# Substitutions in a nanobody against a Lelliottia regulator

Target, a regulator from Lelliottia: MDSCNAREPGRVYQALRQSGSKNLHFLPQTAGEKPVMPEIWGQFLTQIFAMWVREDIGQISVRLFDDTLNGWCGKEMCQKKALVKCQTCPGRRLCTAANDDELCQGYLAFYDYSAPFMKVMRDLMKQNRPAEELMALLRQK

Starting nanobody (VHH), numbered sequentially: QLQLVESGGGLVQAGGSMRLSCAASRNIEFDEMGWHRQAPGKQRELVAKIGGERPTYADSVKGRFTISRDNTKNTVYLQMNSLKVEDTAVYYCAAYDILDFTTYWGQGTQVTVSS

The predicted pose of the binder on its target:
Amino acid sequence: MDSCNAREPGRVYQALRQSGSKNLHFLPQTAGEKPVMPEIWGQFLTQIFAMWVREDIGQISVRLFDDTLNGWCGKEMCQKKALVKCQTCPGRRLCTAANDDELCQGYLAFYDYSAPFMKVMRDLMKQNRPAEELMALLRQK
Amino acid sequence: QLQLVESGGGLVQAGGSMRLSCAASRNIEFDEMGWHRQAPGKQRELVAKIGGERPTYADSVKGRFTISRDNTKNTVYLQMNSLKVEDTAVYYCAAYDILDFTTYWGQGTQVTVSS
Repeated sequence: MDSCNAREPGRVYQALRQSGSKNLHFLPQTAGEKPVMPEIWGQFLTQIFAMWVREDIGQISVRLFDDTLNGWCGKEMCQKKALVKCQTCPGRRLCTAANDDELCQGYLAFYDYSAPFMKVMRDLMKQNRPAEELMALLRQK
Repeated sequence: QLQLVESGGGLVQAGGSMRLSCAASRNIEFDEMGWHRQAPGKQRELVAKIGGERPTYADSVKGRFTISRDNTKNTVYLQMNSLKVEDTAVYYCAAYDILDFTTYWGQGTQVTVSS
């Protein structure tokens, strides 16, 4: 994702859903001609998550969202970053080496936005209920 | 449609405290909610926002105001302490729809801080 696509998360996500993609891994472009800025990356991730959590839990696997839920559930995480700044980072319990460290503020915004949703999914799973039940709770009029 | 109804405003002396309430017509557990205020002759300004884990505040109210949410009552609160005459305004509850960028507003409640 570059600075142009990252401003259009609705279009990007719907195109991927229509293509039949079941496993998504959004990769930011942080160097080169059109790098994505942390604020835009955070907004992109947040809007993708807002769409996914309402319609696609259990239907589409998004690597970042799966990793984040695993972190909330206390499961072993992928490799952690060993950077000094990460020792005091508010997101260190959820963040992994897969997250580009130039975009930390974007990932922090995502973790903050997604936390209430992730807590519900974690609590459902603790009761041996599918996380997909959150979608029913979100279908309010 | 989301309906928002503010209450709890009124007259208070400087240095006093007041708690505003905003009742929502549906579950707001996953919504971004906020309080704005508009003083006479001034533009409406953000006071506090809550949506994720961490609330945010305007600099002029940090340390004095606390936004919170009770999801069992579908209600957002603004606890206002150490009130100043400058805090006099109509206070509006807001909900922000991240998917279509629509803001839903309450009708407002008057807060008047006397010296």

All structures and binding effects described here were computed, not measured.

## 1. N27D and L99I

In the starting binder, Asn27 in CDR1 had no steady target contact, and Leu99 in CDR3 rested against target Ala50. The candidate ranked lower, leaving the starting design as the incumbent. It could not be placed reliably on the target, so contacts did not explain the loss.

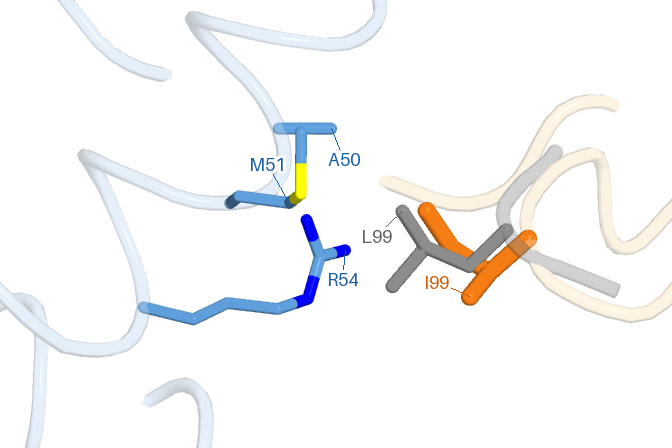
L99I overlaid near target Ala50, Met51 and Arg54, with the old side chain gray, the new one orange and target residues blue. These views use one predicted model apiece and draw its polar contacts as dashes; the text counts only contacts that most of the models share.

## 2. R26S and R54V

Binder Arg26 in CDR1 grazed target Lys141, while binder Arg54 in CDR2 formed a salt bridge and a backbone hydrogen bond with target Asp112. Predicted affinity fell. No dependable complex emerged, but valine cannot pair with a carboxylate, which may have contributed.

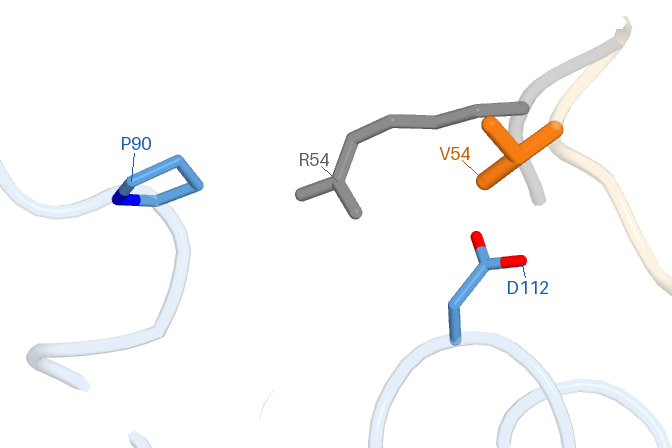
Binder R54V overlaid near target Pro90 and Asp112.

## 3. G51L and I98V

Gly51 in CDR2 lightly touched target Pro116, and Ile98 in CDR3 lay against target Thr46 and Gln47. Computed binding went up, and both substitutions were carried forward.

Binder Leu51 now met target Asp112 and Tyr113. Binder Val98 kept the isoleucine's partners and added target Tyr113, and both it and neighboring Leu99 gained backbone hydrogen bonds to target Gln47. Binder Glu53 lost its hydrogen bonds to target Asp112 and its contact with Ala115. The added packing and CDR3 bonds plausibly outweighed those losses, though neither substitution could be credited alone.

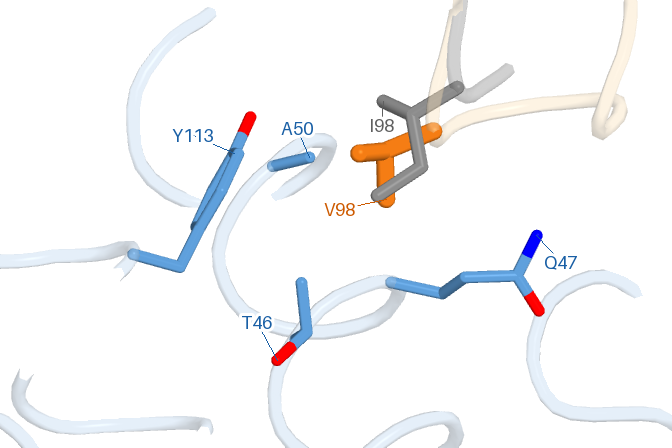
I98V among target Thr46, Gln47, Ala50 and Tyr113.

## 4. F30Y and F101L

Phe30 in CDR1 sat on a nonpolar helical patch of target Pro116, Phe117, Val120, Leu134 and Leu138. Phe101 in CDR3 contacted target Gln43 and Gln47. The candidate ranked far below the incumbent and had no reliable placement. Tyrosine's hydroxyl may have been costly to bury, and leucine offered less surface than the ring it replaced.

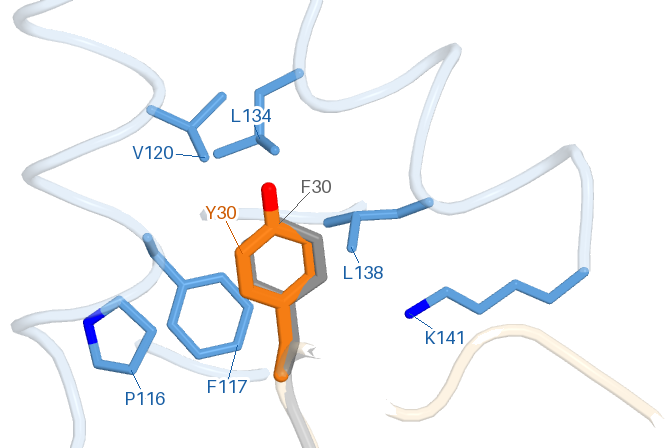
F30Y overlaid near target Pro116, Phe117, Val120, Leu134 and Leu138.

## 5. F30Y and R54Y

Binder Phe30 occupied the nonpolar patch, and binder Arg54 lay against target Asp112 in a salt bridge. Predicted binding was greatly reduced, and the bound arrangement was uncertain. A second loss with Tyr30 cast suspicion on its hydroxyl, although removing the positive charge could also have been responsible.

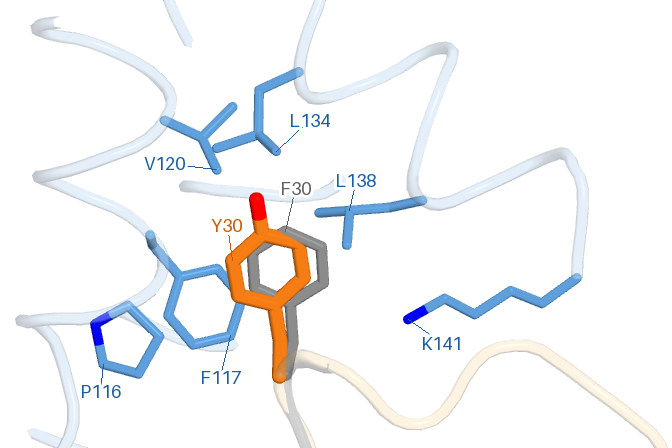
F30Y superimposed beside target Pro116, Phe117, Val120 and Leu138.

## 6. E29L and V98L

Glu29 in CDR1 only brushed target Val120. Binder Val98 contacted target Thr46, Gln47 and Tyr113, with a backbone hydrogen bond to Gln47. Predicted affinity rose sharply, and this candidate became the incumbent.

Binder Leu29 remained peripheral, grazing target Pro116 and Val120. Binder Leu98 lay against target Tyr113 and Phe117 and made a backbone hydrogen bond to Tyr113. Binder Leu99 left target Gln47 and Ala50 for target Arg54 and Phe117, and binder Asp97 gained a salt bridge with target Lys141. Binder Leu51 lost its packing against target Tyr113. CDR3 appeared to have settled onto aromatic surface well suited to leucine, but removing the charge at position 29 may also have helped.

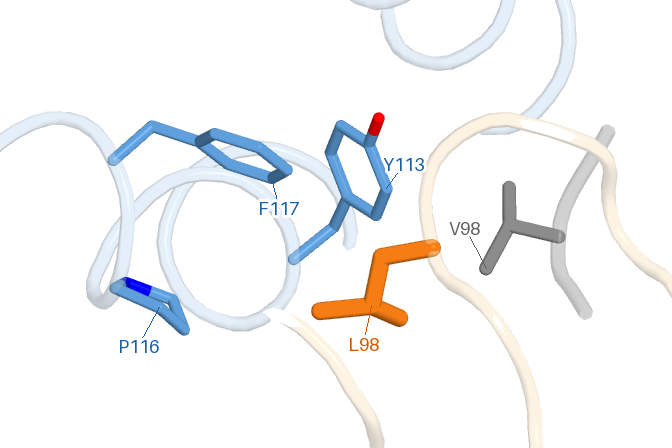
V98L overlaid near target Tyr113, Pro116 and Phe117.

## 7. F30M and R54K

In the incumbent, binder Phe30 covered the nonpolar patch and reached target Lys141, while binder Arg54 paired with target Asp112. Computed binding went down. Lys54 preserved the salt bridge, whereas Met30 kept most of the patch but lost target Leu134 and Lys141. A flexible chain probably filled the site less completely than a ring, though a cost from lysine was not excluded.

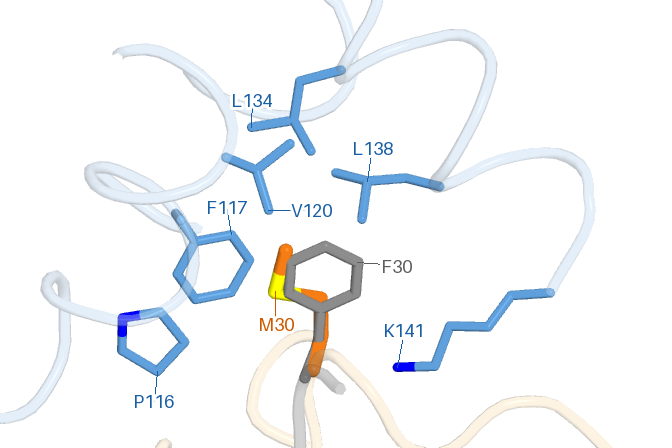
F30M against target Phe117, Val120, Leu134, Leu138 and Lys141.

## 8. N27Y and F30L

Binder Asn27 made marginal contact with target Lys141, and binder Phe30 spanned the nonpolar patch. By the model, this candidate was much less likely to bind. Its position was unresolved; leucine may have been too small for the patch, or tyrosine may have disturbed CDR1.

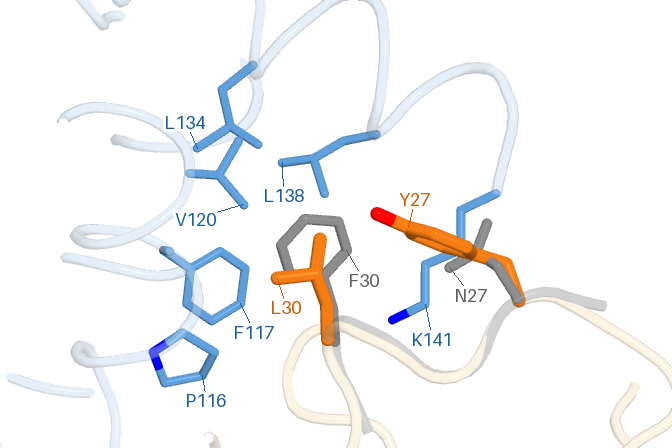
F30L and N27Y with target Pro116, Phe117, Leu138 and Lys141.

## 9. F30R and L99W

Binder Phe30 lay on the nonpolar patch. Binder Leu99 contacted target Arg54, Phe117 and Leu138, with a backbone hydrogen bond to that arginine. Predicted affinity fell steeply, and no trustworthy complex was obtained. A charge on nonpolar surface and a bulky indole in leucine's place were both plausible causes.

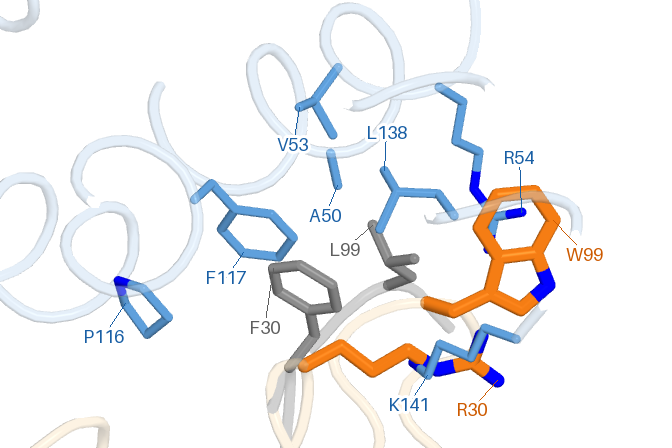
L99W and F30R overlaid near target Arg54, Pro116, Phe117 and Leu138.

## 10. L98V and F101L

Binder Leu98 engaged target Tyr113 and Phe117, and binder Phe101 rested on target Thr46, Gln47 and Ala50. The candidate ranked far lower.

Val98 touched target Thr46 and Tyr113 and regained the backbone hydrogen bond to Gln47, but lost Phe117. Binder Leu99 picked up target Ala50, while Leu101 had no steady contact. Both smaller side chains seemed to lack the reach of those they replaced.

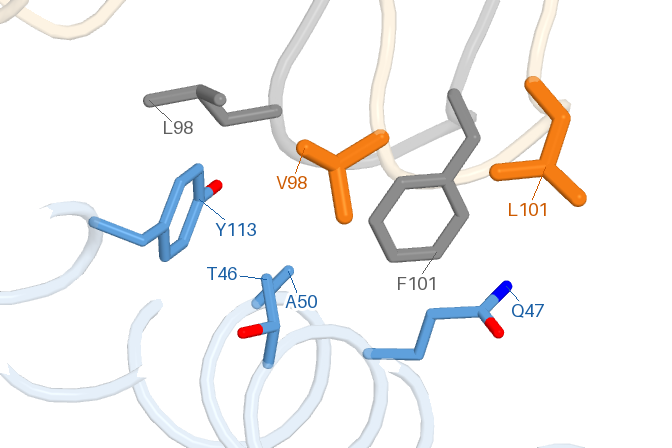
L98V and F101L overlaid near target Thr46, Gln47, Ala50 and Tyr113.

## 11. D97E and L99Q

Binder Asp97 paired with target Lys141, and binder Leu99 sat against target Arg54, Phe117 and Leu138. Computed binding went down markedly, with no well-defined placement. Glutamate kept the charge but may have shifted the salt bridge geometry, and polar glutamine probably suited the hydrophobic neighbors poorly.

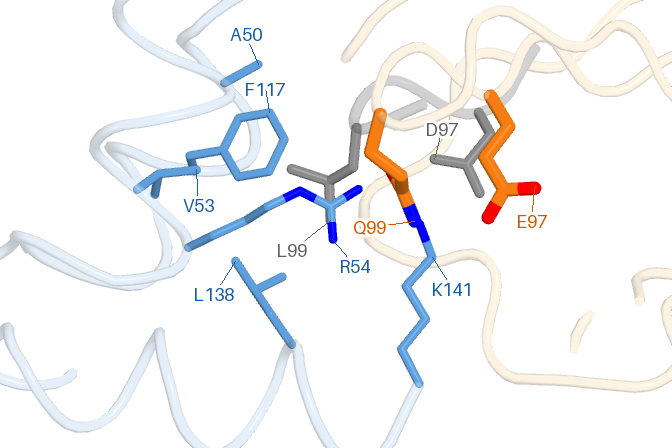
L99Q and D97E overlaid near target Arg54, Phe117, Leu138 and Lys141.

## 12. L29A and F101R

Binder Leu29 skimmed target Pro116 and Val120, while binder Phe101 covered target Thr46, Gln47 and Ala50. A large reduction in predicted binding followed, and the new contacts could not be assigned. Arginine may have matched this uncharged stretch of helix poorly, although Leu29 could have mattered more than its light contacts suggested.

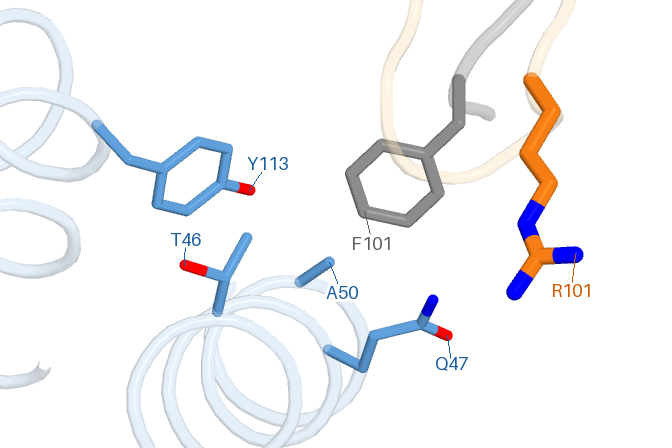
F101R overlaid near target Thr46, Gln47, Ala50 and Tyr113.

## 13. R54M and F101S

Binder Arg54 supplied the salt bridge to target Asp112, and binder Phe101 lay along the helix bearing target Gln47. The model rated this candidate far less likely to bind and did not position it reliably. Losing a charge pair and a broad packing surface together was a likely explanation.

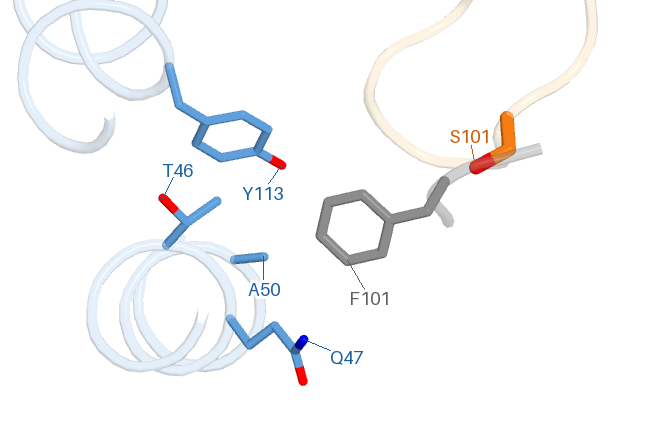
F101S beside target Thr46, Gln47, Ala50 and Tyr113.

## 14. G52E and L98G

Gly52 in CDR2 scarcely met target Pro116, whereas binder Leu98 pressed against target Tyr113 and Phe117. Predicted affinity fell substantially.

Glu52 contacted target Ala115, Pro116 and Lys119, forming a salt bridge with the lysine, and binder Leu99 added target Ala50. Gly98 only grazed target Ala50 and Tyr113. The new contacts apparently could not offset the lost leucine packing and a more flexible CDR3.

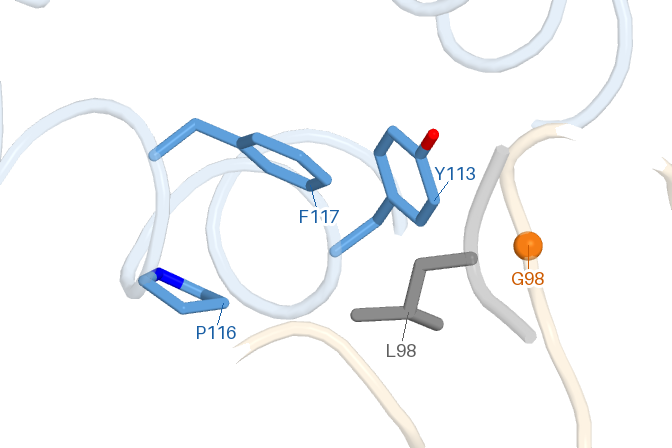
L98G beside target Tyr113, Pro116 and Phe117.

## 15. F30I and L99W

Binder Phe30 and Leu99 both contacted target Phe117 and Leu138 in the nonpolar patch. This candidate ranked far below the incumbent, and its binding mode remained uncertain. Branched isoleucine may not have reproduced the ring's coverage, and tryptophan may again have been too bulky.

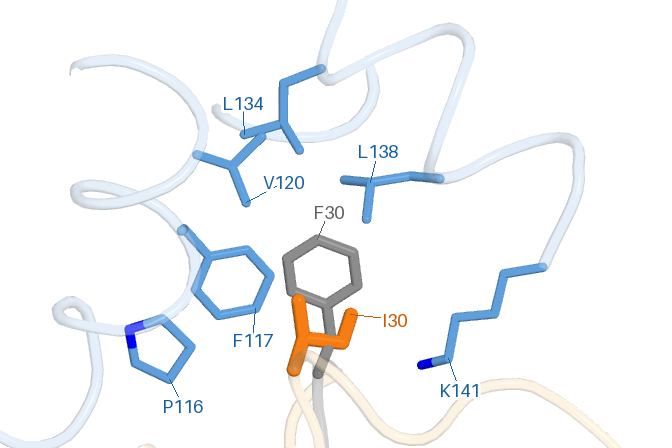
F30I overlaid near target Pro116, Phe117, Val120, Leu134 and Leu138.

## What the predictions favor

Candidate 6 was the best overall, ranking far above the start and carrying E29L, G51L and I98L.

Its sequence: QLQLVESGGGLVQAGGSMRLSCAASRNILFDEMGWHRQAPGKQRELVAKILGERPTYADSVKGRFTISRDNTKNTVYLQMNSLKVEDTAVYYCAAYDLLDFTTYWGQGTQVTVSS

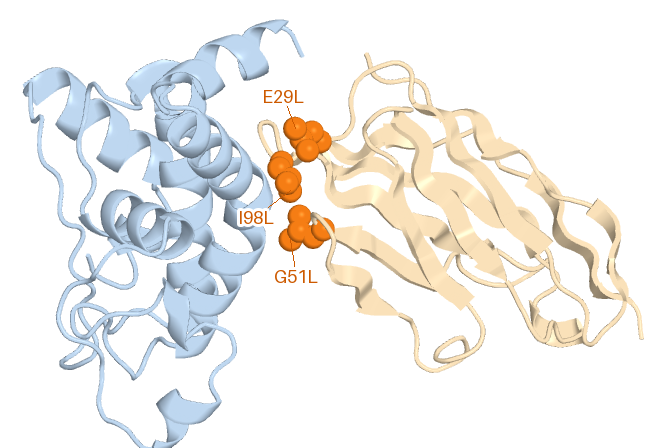
The final complex, with the target pale blue, the binder pale orange and side chains that differ from the start as orange spheres.

The predictions favored a hydrophobic core flanked by charge pairs, an interface modelled with confidence. Binder Phe30 covered the patch around target Phe117, binder Leu98 met target Tyr113 and Phe117, and binder Leu99 met target Arg54, Phe117 and Leu138. Binder Phe101 supplied a ring against target Thr46, Gln47 and Ala50. Positive binder Arg54 complemented target Asp112, and negative binder Asp97 complemented target Lys141. Leucines at binder positions 29 and 51 accompanied the gains, but because substitutions always came in pairs, individual preferences remained inferences.

The predictions argued against replacing either phenylalanine, even with another hydrophobic residue, and against shrinking Leu98, making binder position 99 bulky or polar, or neutralizing binder position 54. They favored preserving the core packing over trading it for an additional salt bridge.